Researcher: The target is a YozE SAM-like domain-containing protein from Vagococcus: MRSFYDYILSQRQARIDTARSRLCEAIAQDSQFPKHDSSYHRISSYLEDYGDYVETMDVFDLLWEDYLIATKQTDSKY

The starting nanobody, numbered sequentially along its chain, is: EVQLVESGGGLVQAGDSLRLSCTASGRTSRIKRMAWFRQAPGKEREFVSVISWDGSSTDYADSVRGRFSISADSAKNTVYLQMNSLKPEDTAVYYCAVKFFPSGIYVGHPEWYFHWGQGTQVTVSS

A model of the two together, with the target as the first chain:
């Protein structure tokens, strides 16, 4: 998984009604989302500025953490 | 956004103590953990200590365990690093960083911190 947007597409669960799945679906349907951007700061700012569909930014931070775990494995315990 | 300001650095002798402060301002409600890193000339940035925002969980690098103590005053959005029994090897720029991510994994990995202070110099002469 190379971009956050592509990760979000892989995480869509339209039959599940949770804050996480609602955010994934909303991002997937946002035609203006910066689909190729990999910057946490720019995507976070985009959602704060244009993401009227975002219930809380804590949900986004959880999704971003999941994305980092899925794409950047390490052997360090810290 | 969140802003972080370190203070308390200085020049001291080996064996002395110093207390660093890091104050967060702005959108601090997303903060989950605050950490100290340090960088000596010619070396990579290394983990020093981390504390959960509510103060309930702390960890330390082996090189400082028993000498350094981290604490938080969440009412003041401030984290402290008490540095006792300082050694010349502790000489570095000390950076405060925050983590918005809820898990306690990878706390020693600077690439998992997206918000950093400007750093404060600590110099320990022998």
């Amino acid at each position: 998984m190379r971009s956050f947007y592509d990760y979000i597409l892989s995480q869509r669960q339209a039959r599940i009604d949770t804050a996480r799945s609602r955010l994934c679906e909303a991002i997937a349907q946002d035609s203006q989302f910066p689909k190729h951007d990999s910057s946490y700061h720019r995507i976070s700012s985009y959602l704060e500025d244009y993401g009227d569909y975002v219930e809380t930014m804590d949900v986004f931070d959880l999704l971003w953490e999941d994305y980092l775990i899925a794409t950047k494995q390490t052997d360090s315990k810290y | 956004e969140v802003q972080l300001v370190e203070s308390g650095g200085g020049l001291v002798q080996a064996g002395d103590s110093l207390r660093l402060s890091c104050t967060a301002s702005g959108r601090t409600s997303r903060i989950k953990r605050m950490a100290w890193f340090r960088q000596a000339p010619g070396k990579e940035r290394e983990f020093v200590s981390v504390i959960s925002w509510d103060g309930s969980s702390t960890d330390y690098a082996d090189s400082v365990r028993g000498r350094f103590s981290i604490s938080a005053d969440s009412a003041k959005n401030t984290v402290y690093l008490q540095m006792n029994s300082l050694k010349p090897e502790d000489t570095a720029v000390y950076y405060c960083a925050v983590k918005f991510f809820p898990s306690g994994i990878y706390v020693g990995h600077p690439e998992w911190y997206f918000h950093w202070g400007q750093g404060t110099q600590v110099t320990v002469s022998s």

Modeller: All structures and outcomes here come from computation, not from measurements of binding.

Researcher: The first change is K99S, in the binder's CDR3, where Lys99 has no consistent contact with the target. Would it help or hurt the interaction?

Modeller: Help, according to the prediction, so this variant becomes the reference. Ser99 makes no consistent contact either, but its surroundings shift: binder Phe101 now meets target Tyr40 and binder Trp112 meets target Lys72, while binder Ile105 and His115 lose touch with target Ile69 and His41. The effect seems indirect, perhaps because a smaller side chain lets the loop settle differently.

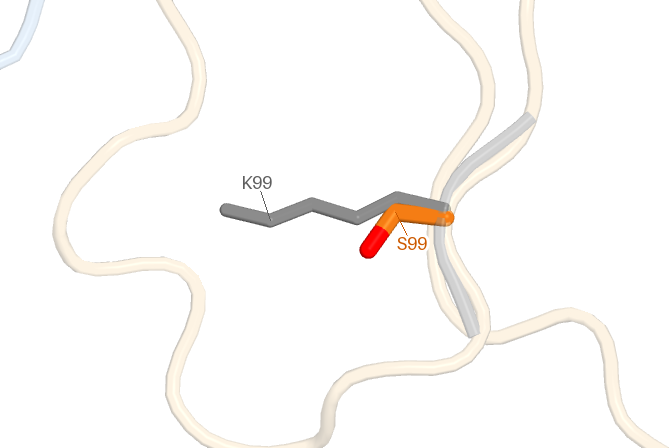
K99S, with no target residue near enough to draw; close-ups show the old side chain in gray, the new in orange and target residues in blue. Only one of the repeated predictions is pictured each time, with dashes for its possible hydrogen bonds; some don't hold up in repeat predictions, and the text doesn't count them.

Researcher: Phe100, next along CDR3, rests against target Asp61. Is there any binding benefit from F100I?

Modeller: None. It's predicted to be a large liability, and the binder no longer has a reliable placement on the target. Isoleucine is also hydrophobic, but its branched shape may be a poor substitute for a flat ring.

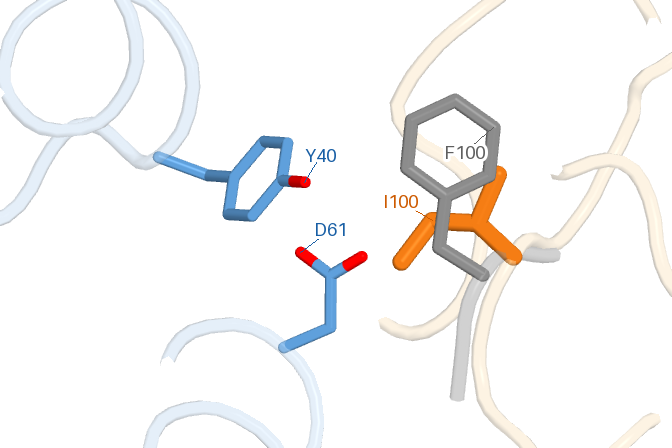
F100I, with target Tyr40 and Asp61.

Researcher: In CDR1, Lys32 forms a salt bridge with target Asp58. What would you expect K32G to do to binding strength, if anything?

Modeller: Probably weaken it greatly. The modelled complex becomes too uncertain to read contacts from. Glycine has no side chain to pair with Asp58, and it may also loosen the loop.

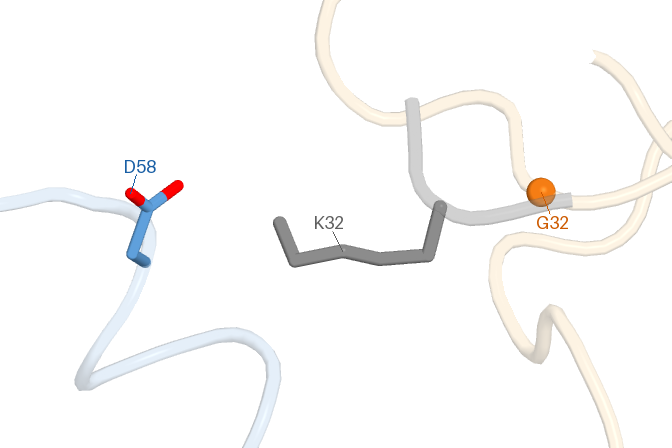
K32G, with target Asp58.

Researcher: Phe114 in CDR3 lies against target Tyr40 and Leu68, and its backbone hydrogen-bonds to target His41. Is the binder improved by F114R?

Modeller: It appears not; predicted binding is far worse, and no dependable arrangement of the two proteins emerges. Arginine could in principle keep a backbone bond, so the likelier problem is a charged group on a largely nonpolar patch.

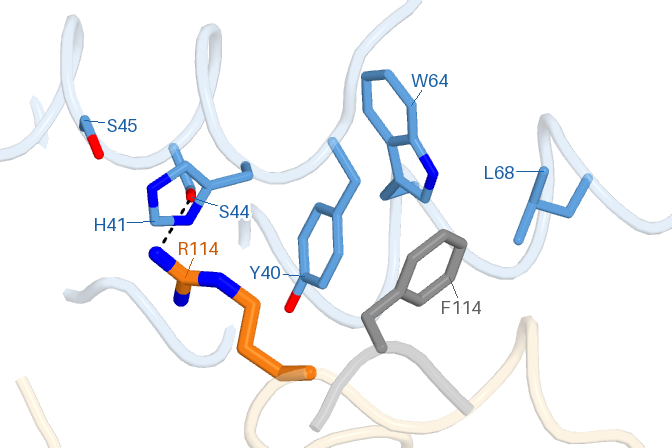
F114R, with target residues including Tyr40, His41, Trp64 and Leu68.

Researcher: Arg30 in CDR1 makes salt bridges to target Glu48 and Asp61, hydrogen-bonds to Tyr40 and touches Met57. Is binding preserved, improved or reduced following R30S?

Modeller: Reduced, in the prediction, and the binder's position becomes uncertain. Arginine's long arm ends in a positive group that can serve several partners at once. Serine presumably lacks both the reach and the charge for this acidic site.

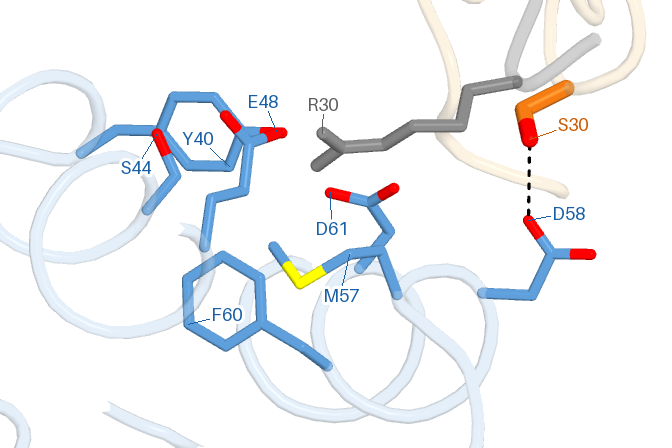
R30S, with target residues including Tyr40, Glu48, Met57 and Asp61.

Researcher: Glu111 in CDR3 only grazes target Lys72. What does E111I do to binding?

Modeller: It's predicted to weaken it. Ile111 finds target Gln73 and Thr74, and binder Pro102 and Phe114 pick up target Asp61 and Trp64. However, binder Phe100 leaves target Asp61, binder Trp112 leaves target Lys72, and the backbone bond from binder Ser103 to target Glu65 disappears. The new packing apparently doesn't repay those losses, and the negative charge near Lys72 may have been useful too.

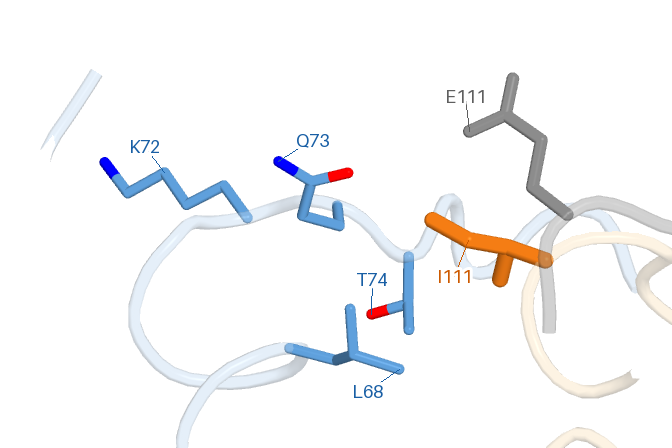
E111I, with target Leu68, Lys72, Gln73 and Thr74.

Researcher: Back to binder Phe100, which leans on target Asp61. Would F100Y help or hurt?

Modeller: Hurt, though the predicted loss is smaller than with isoleucine. Again the binder has no trustworthy placement. Keeping the ring may count for something, but the added hydroxyl could be awkward to accommodate, or could disturb how the loop folds.

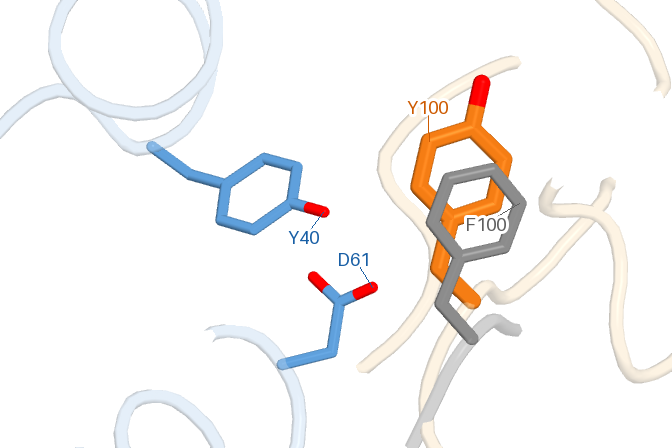
F100Y, with target Tyr40 and Asp61.

Researcher: Gly104 in CDR3 just brushes target Glu65. Any binding benefit from G104V?

Modeller: No predicted benefit, no harm, so the reference stays. Val104 forms no lasting contact with the target. The loop seems to have room for a side chain here, but valine finds nothing useful to do.

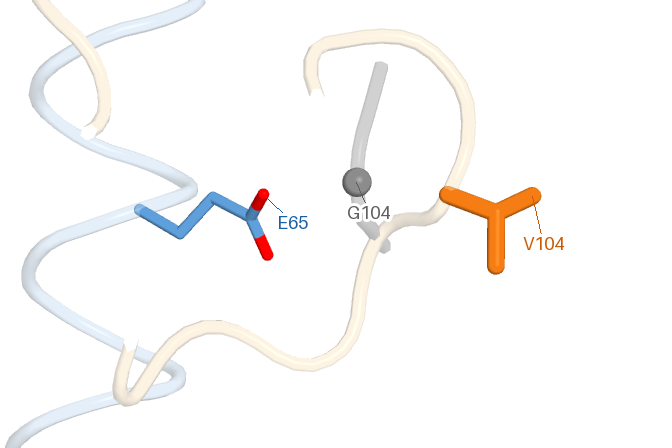
G104V, with target Glu65.

Researcher: Val107, also in CDR3, has no regular target partner in the reference. What would you expect from V107E?

Modeller: Probably nothing; predicted binding is about the same, and the change isn't kept. Glu107 has no regular partner either. Tolerating a switch from nonpolar to charged suggests that this side chain is mostly exposed to solvent.

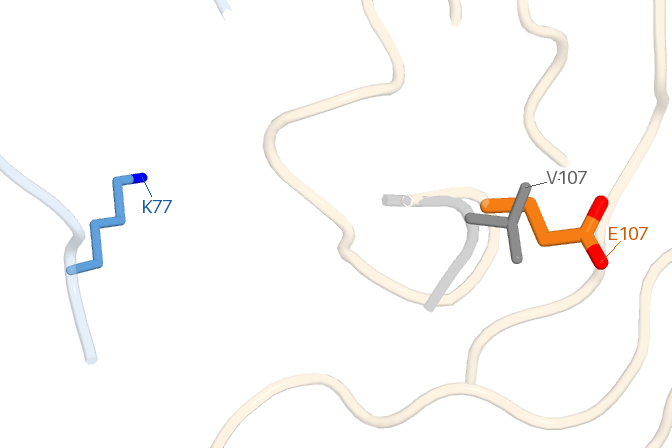
V107E, with target Lys77.

Researcher: Pro102 in CDR3 sits against target Leu62. Is the binder improved by P102G?

Modeller: It appears not; predicted binding hardly moves, and the proline stays. Gly102 gives up Leu62 but makes a backbone hydrogen bond to target Glu65. Binder Ser103 also settles against Glu65, while binder Trp112 loses target Lys72. The gains and losses may simply cancel.

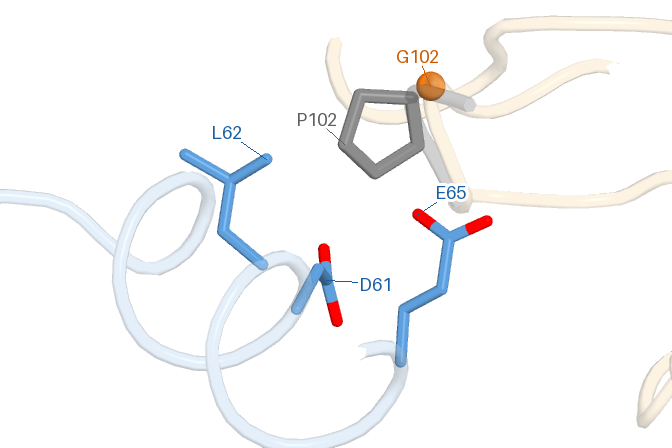
P102G, with target Asp61, Leu62 and Glu65.

Researcher: Phe101 in CDR3 nestles among target Tyr40, Asp61, Trp64, Glu65 and Leu68. Is binding preserved, improved or reduced following F101Y?

Modeller: Greatly reduced, in the prediction, with no convincing bound arrangement. Tyrosine adds only a hydroxyl, but this ring is closely surrounded. There may be too little room at its tip, or no suitable hydrogen-bond partner to make up for burying a polar group.

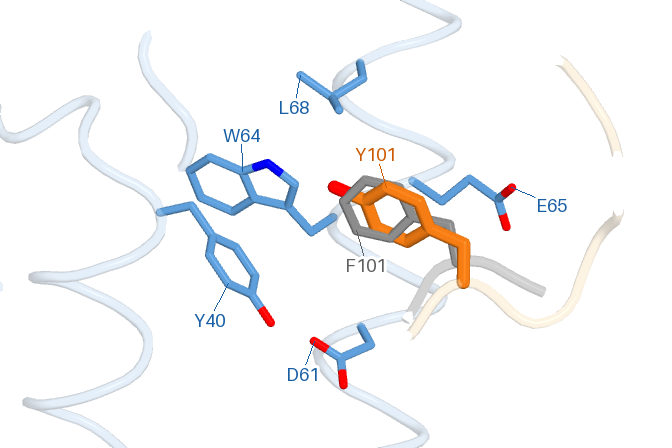
F101Y, with target Tyr40, Asp61, Trp64, Glu65 and Leu68.

Researcher: Trp112 in CDR3 covers target Leu68 and Lys72. What does W112N do to binding?

Modeller: It weakens predicted binding. Asn112 makes only glancing contact with target Leu68 and Gln73. Tryptophan's broad face can lie over both a leucine and the hydrocarbon stem of a lysine, and a small polar amide probably leaves that surface uncovered.

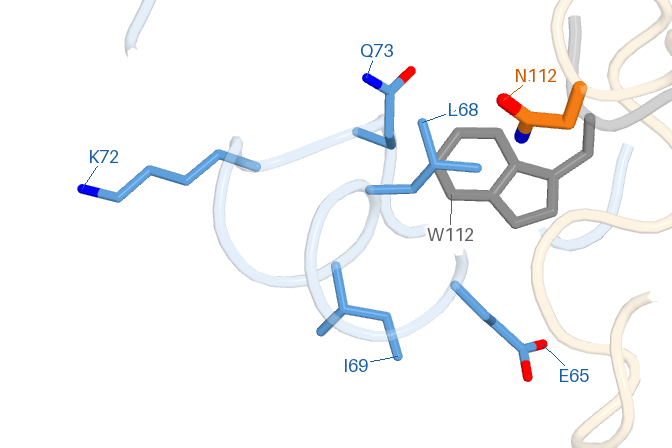
W112N, with target Glu65, Leu68, Ile69, Lys72 and Gln73.

Researcher: Take binder Phe101 again, among target Tyr40, Asp61, Trp64, Glu65 and Leu68. Would F101D help or hurt?

Modeller: Hurt, by the prediction, and where the binder sits is left unclear. Aspartate removes the ring and brings a negative charge toward target Asp61 and Glu65, both plausible costs. The loss is smaller than with tyrosine, which the contacts don't explain.

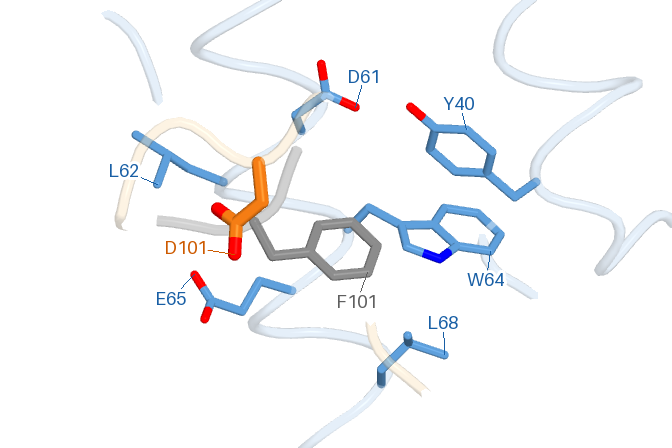
F101D, with target residues including Asp61, Trp64, Glu65 and Leu68.

Researcher: Ser103 in CDR3 hydrogen-bonds to target Glu65 through both its side chain and its backbone. Any binding benefit from S103R?

Modeller: Yes, a predicted benefit, and this variant, carrying K99S and S103R, becomes the reference. Arg103 keeps the backbone bond, lies along target Leu62 and Glu65, and forms a salt bridge with target Asp66. Binder Pro102 also gains contact with target Asp61. Arginine's length and charge seem to suit this acidic helix, outweighing the loss of serine's side-chain bond.

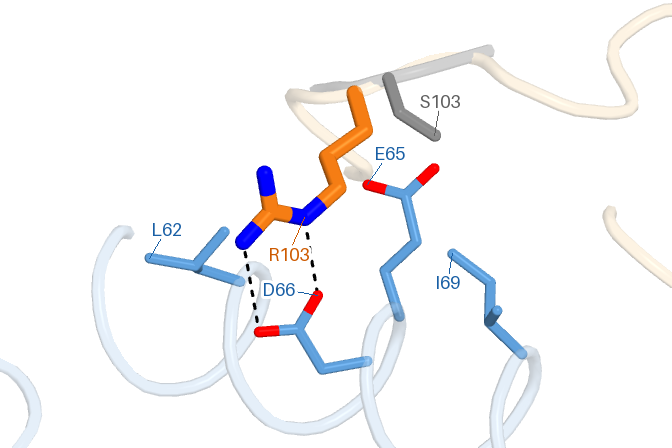
S103R, with target Leu62, Glu65, Asp66 and Ile69.

Researcher: With Arg103 in place, binder Phe101 still touches target Tyr40, Asp61, Trp64, Glu65 and Leu68. What would you expect F101Y to do in this background?

Modeller: Probably weaken binding greatly, as before. This time the modelled contacts can be read: Tyr101 keeps target Trp64, Glu65 and Leu68 but loses Tyr40 and Asp61. That fits the idea that the hydroxyl stops the ring from seating fully.

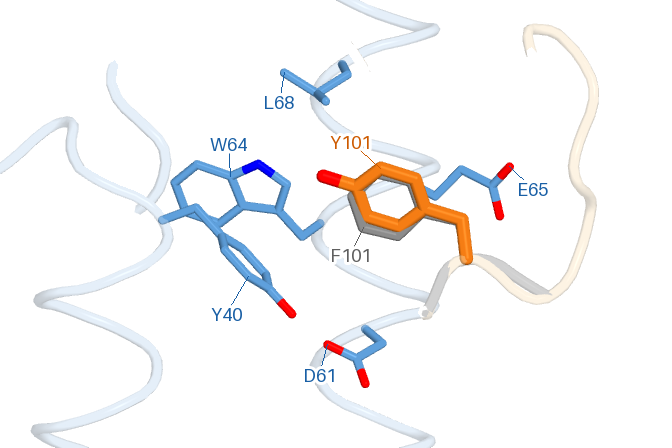
F101Y in the Arg103 background, with target Tyr40, Asp61, Trp64, Glu65 and Leu68.

Researcher: Binder Arg30 now hydrogen-bonds to target Ser44 as well as Tyr40, while still pairing with Glu48 and Asp61 and touching Met57. Is the binder improved by R30L?

Modeller: It appears not; predicted binding worsens sharply, and the binder cannot be placed with confidence. Leucine might suit Met57, but its side chain can form neither salt bridges nor hydrogen bonds. Taken with the serine variant, this suggests that the site depends on arginine's charged tip.

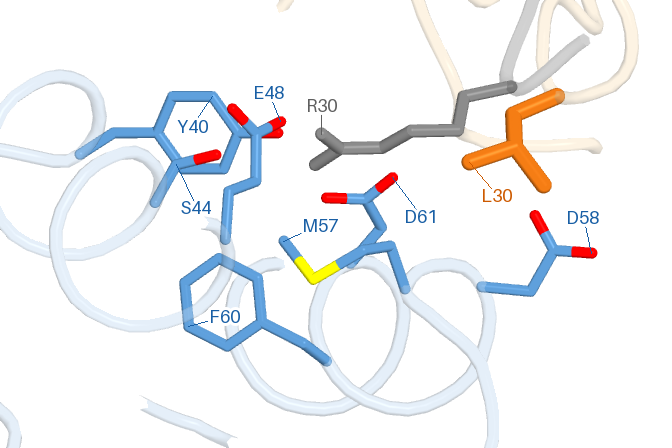
R30L, with target residues including Tyr40, Ser44, Glu48, Met57 and Asp61.

Researcher: Binder Phe114 still contacts target Tyr40 and Leu68, with its backbone bonded to His41. Is binding preserved, improved or reduced following F114M?

Modeller: Improved, in the prediction, so the change is kept. Met114 retains Tyr40 and the His41 bond but lets go of Leu68. Binder Trp112 now lies against target Glu65 and hydrogen-bonds to it, and binder His109 meets target Lys72. In CDR1, Arg27 loses its packing against target Glu48 and Arg30 its bond to target Ser44. Unlike arginine, methionine keeps the position nonpolar, and its flexibility may let neighboring residues fit better.

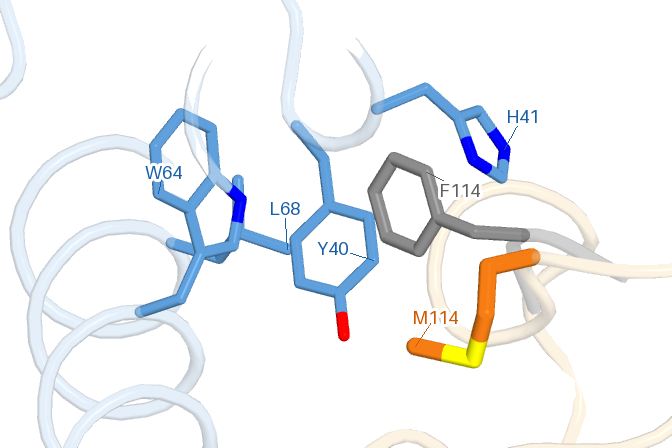
F114M, with target Tyr40, His41, Trp64 and Leu68.

Researcher: Which design comes out best overall?

Modeller: The one combining K99S, S103R and F114M. It has a confidently modelled interface and is predicted to bind far better than the starting nanobody. Its sequence is: EVQLVESGGGLVQAGDSLRLSCTASGRTSRIKRMAWFRQAPGKEREFVSVISWDGSSTDYADSVRGRFSISADSAKNTVYLQMNSLKPEDTAVYYCAVSFFPRGIYVGHPEWYMHWGQGTQVTVSS

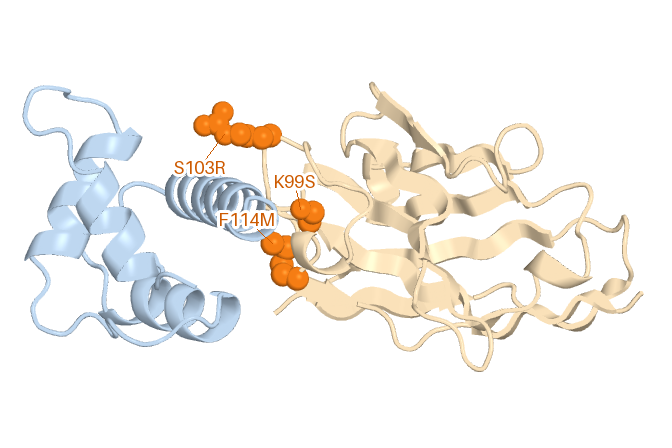
The final complex, with the target in pale blue, the binder in pale orange and the side chains that differ from the start as orange spheres.

Researcher: What does this target want from a binder?

Modeller: The predictions favor positive side chains reaching the acidic residues on its helices: binder Arg30 to target Glu48 and Asp61, binder Lys32 to target Asp58, and binder Arg103 to target Asp66, even though Arg103 also comes near the like charge of target Arg20. Binder Arg27 pairs with target Glu48 too, but no variant tests it.

They also favor well-fitted nonpolar side chains over the patch around target Tyr40, Trp64 and Leu68. That means phenylalanine at binder position 101 and beside it at 100, a broad tryptophan at 112, and methionine at 114. A small serine is preferred to lysine at 99, and glutamate to isoleucine at 111, where it pairs with target Lys72 in the final model. Binder positions 102, 104 and 107 tolerate the changes tried.

The predictions argue against stripping the charge from binder Arg30 or Lys32, putting a charge at 101 or 114, shrinking Trp112 to a polar residue, or treating tyrosine as a harmless replacement for Phe100 or Phe101.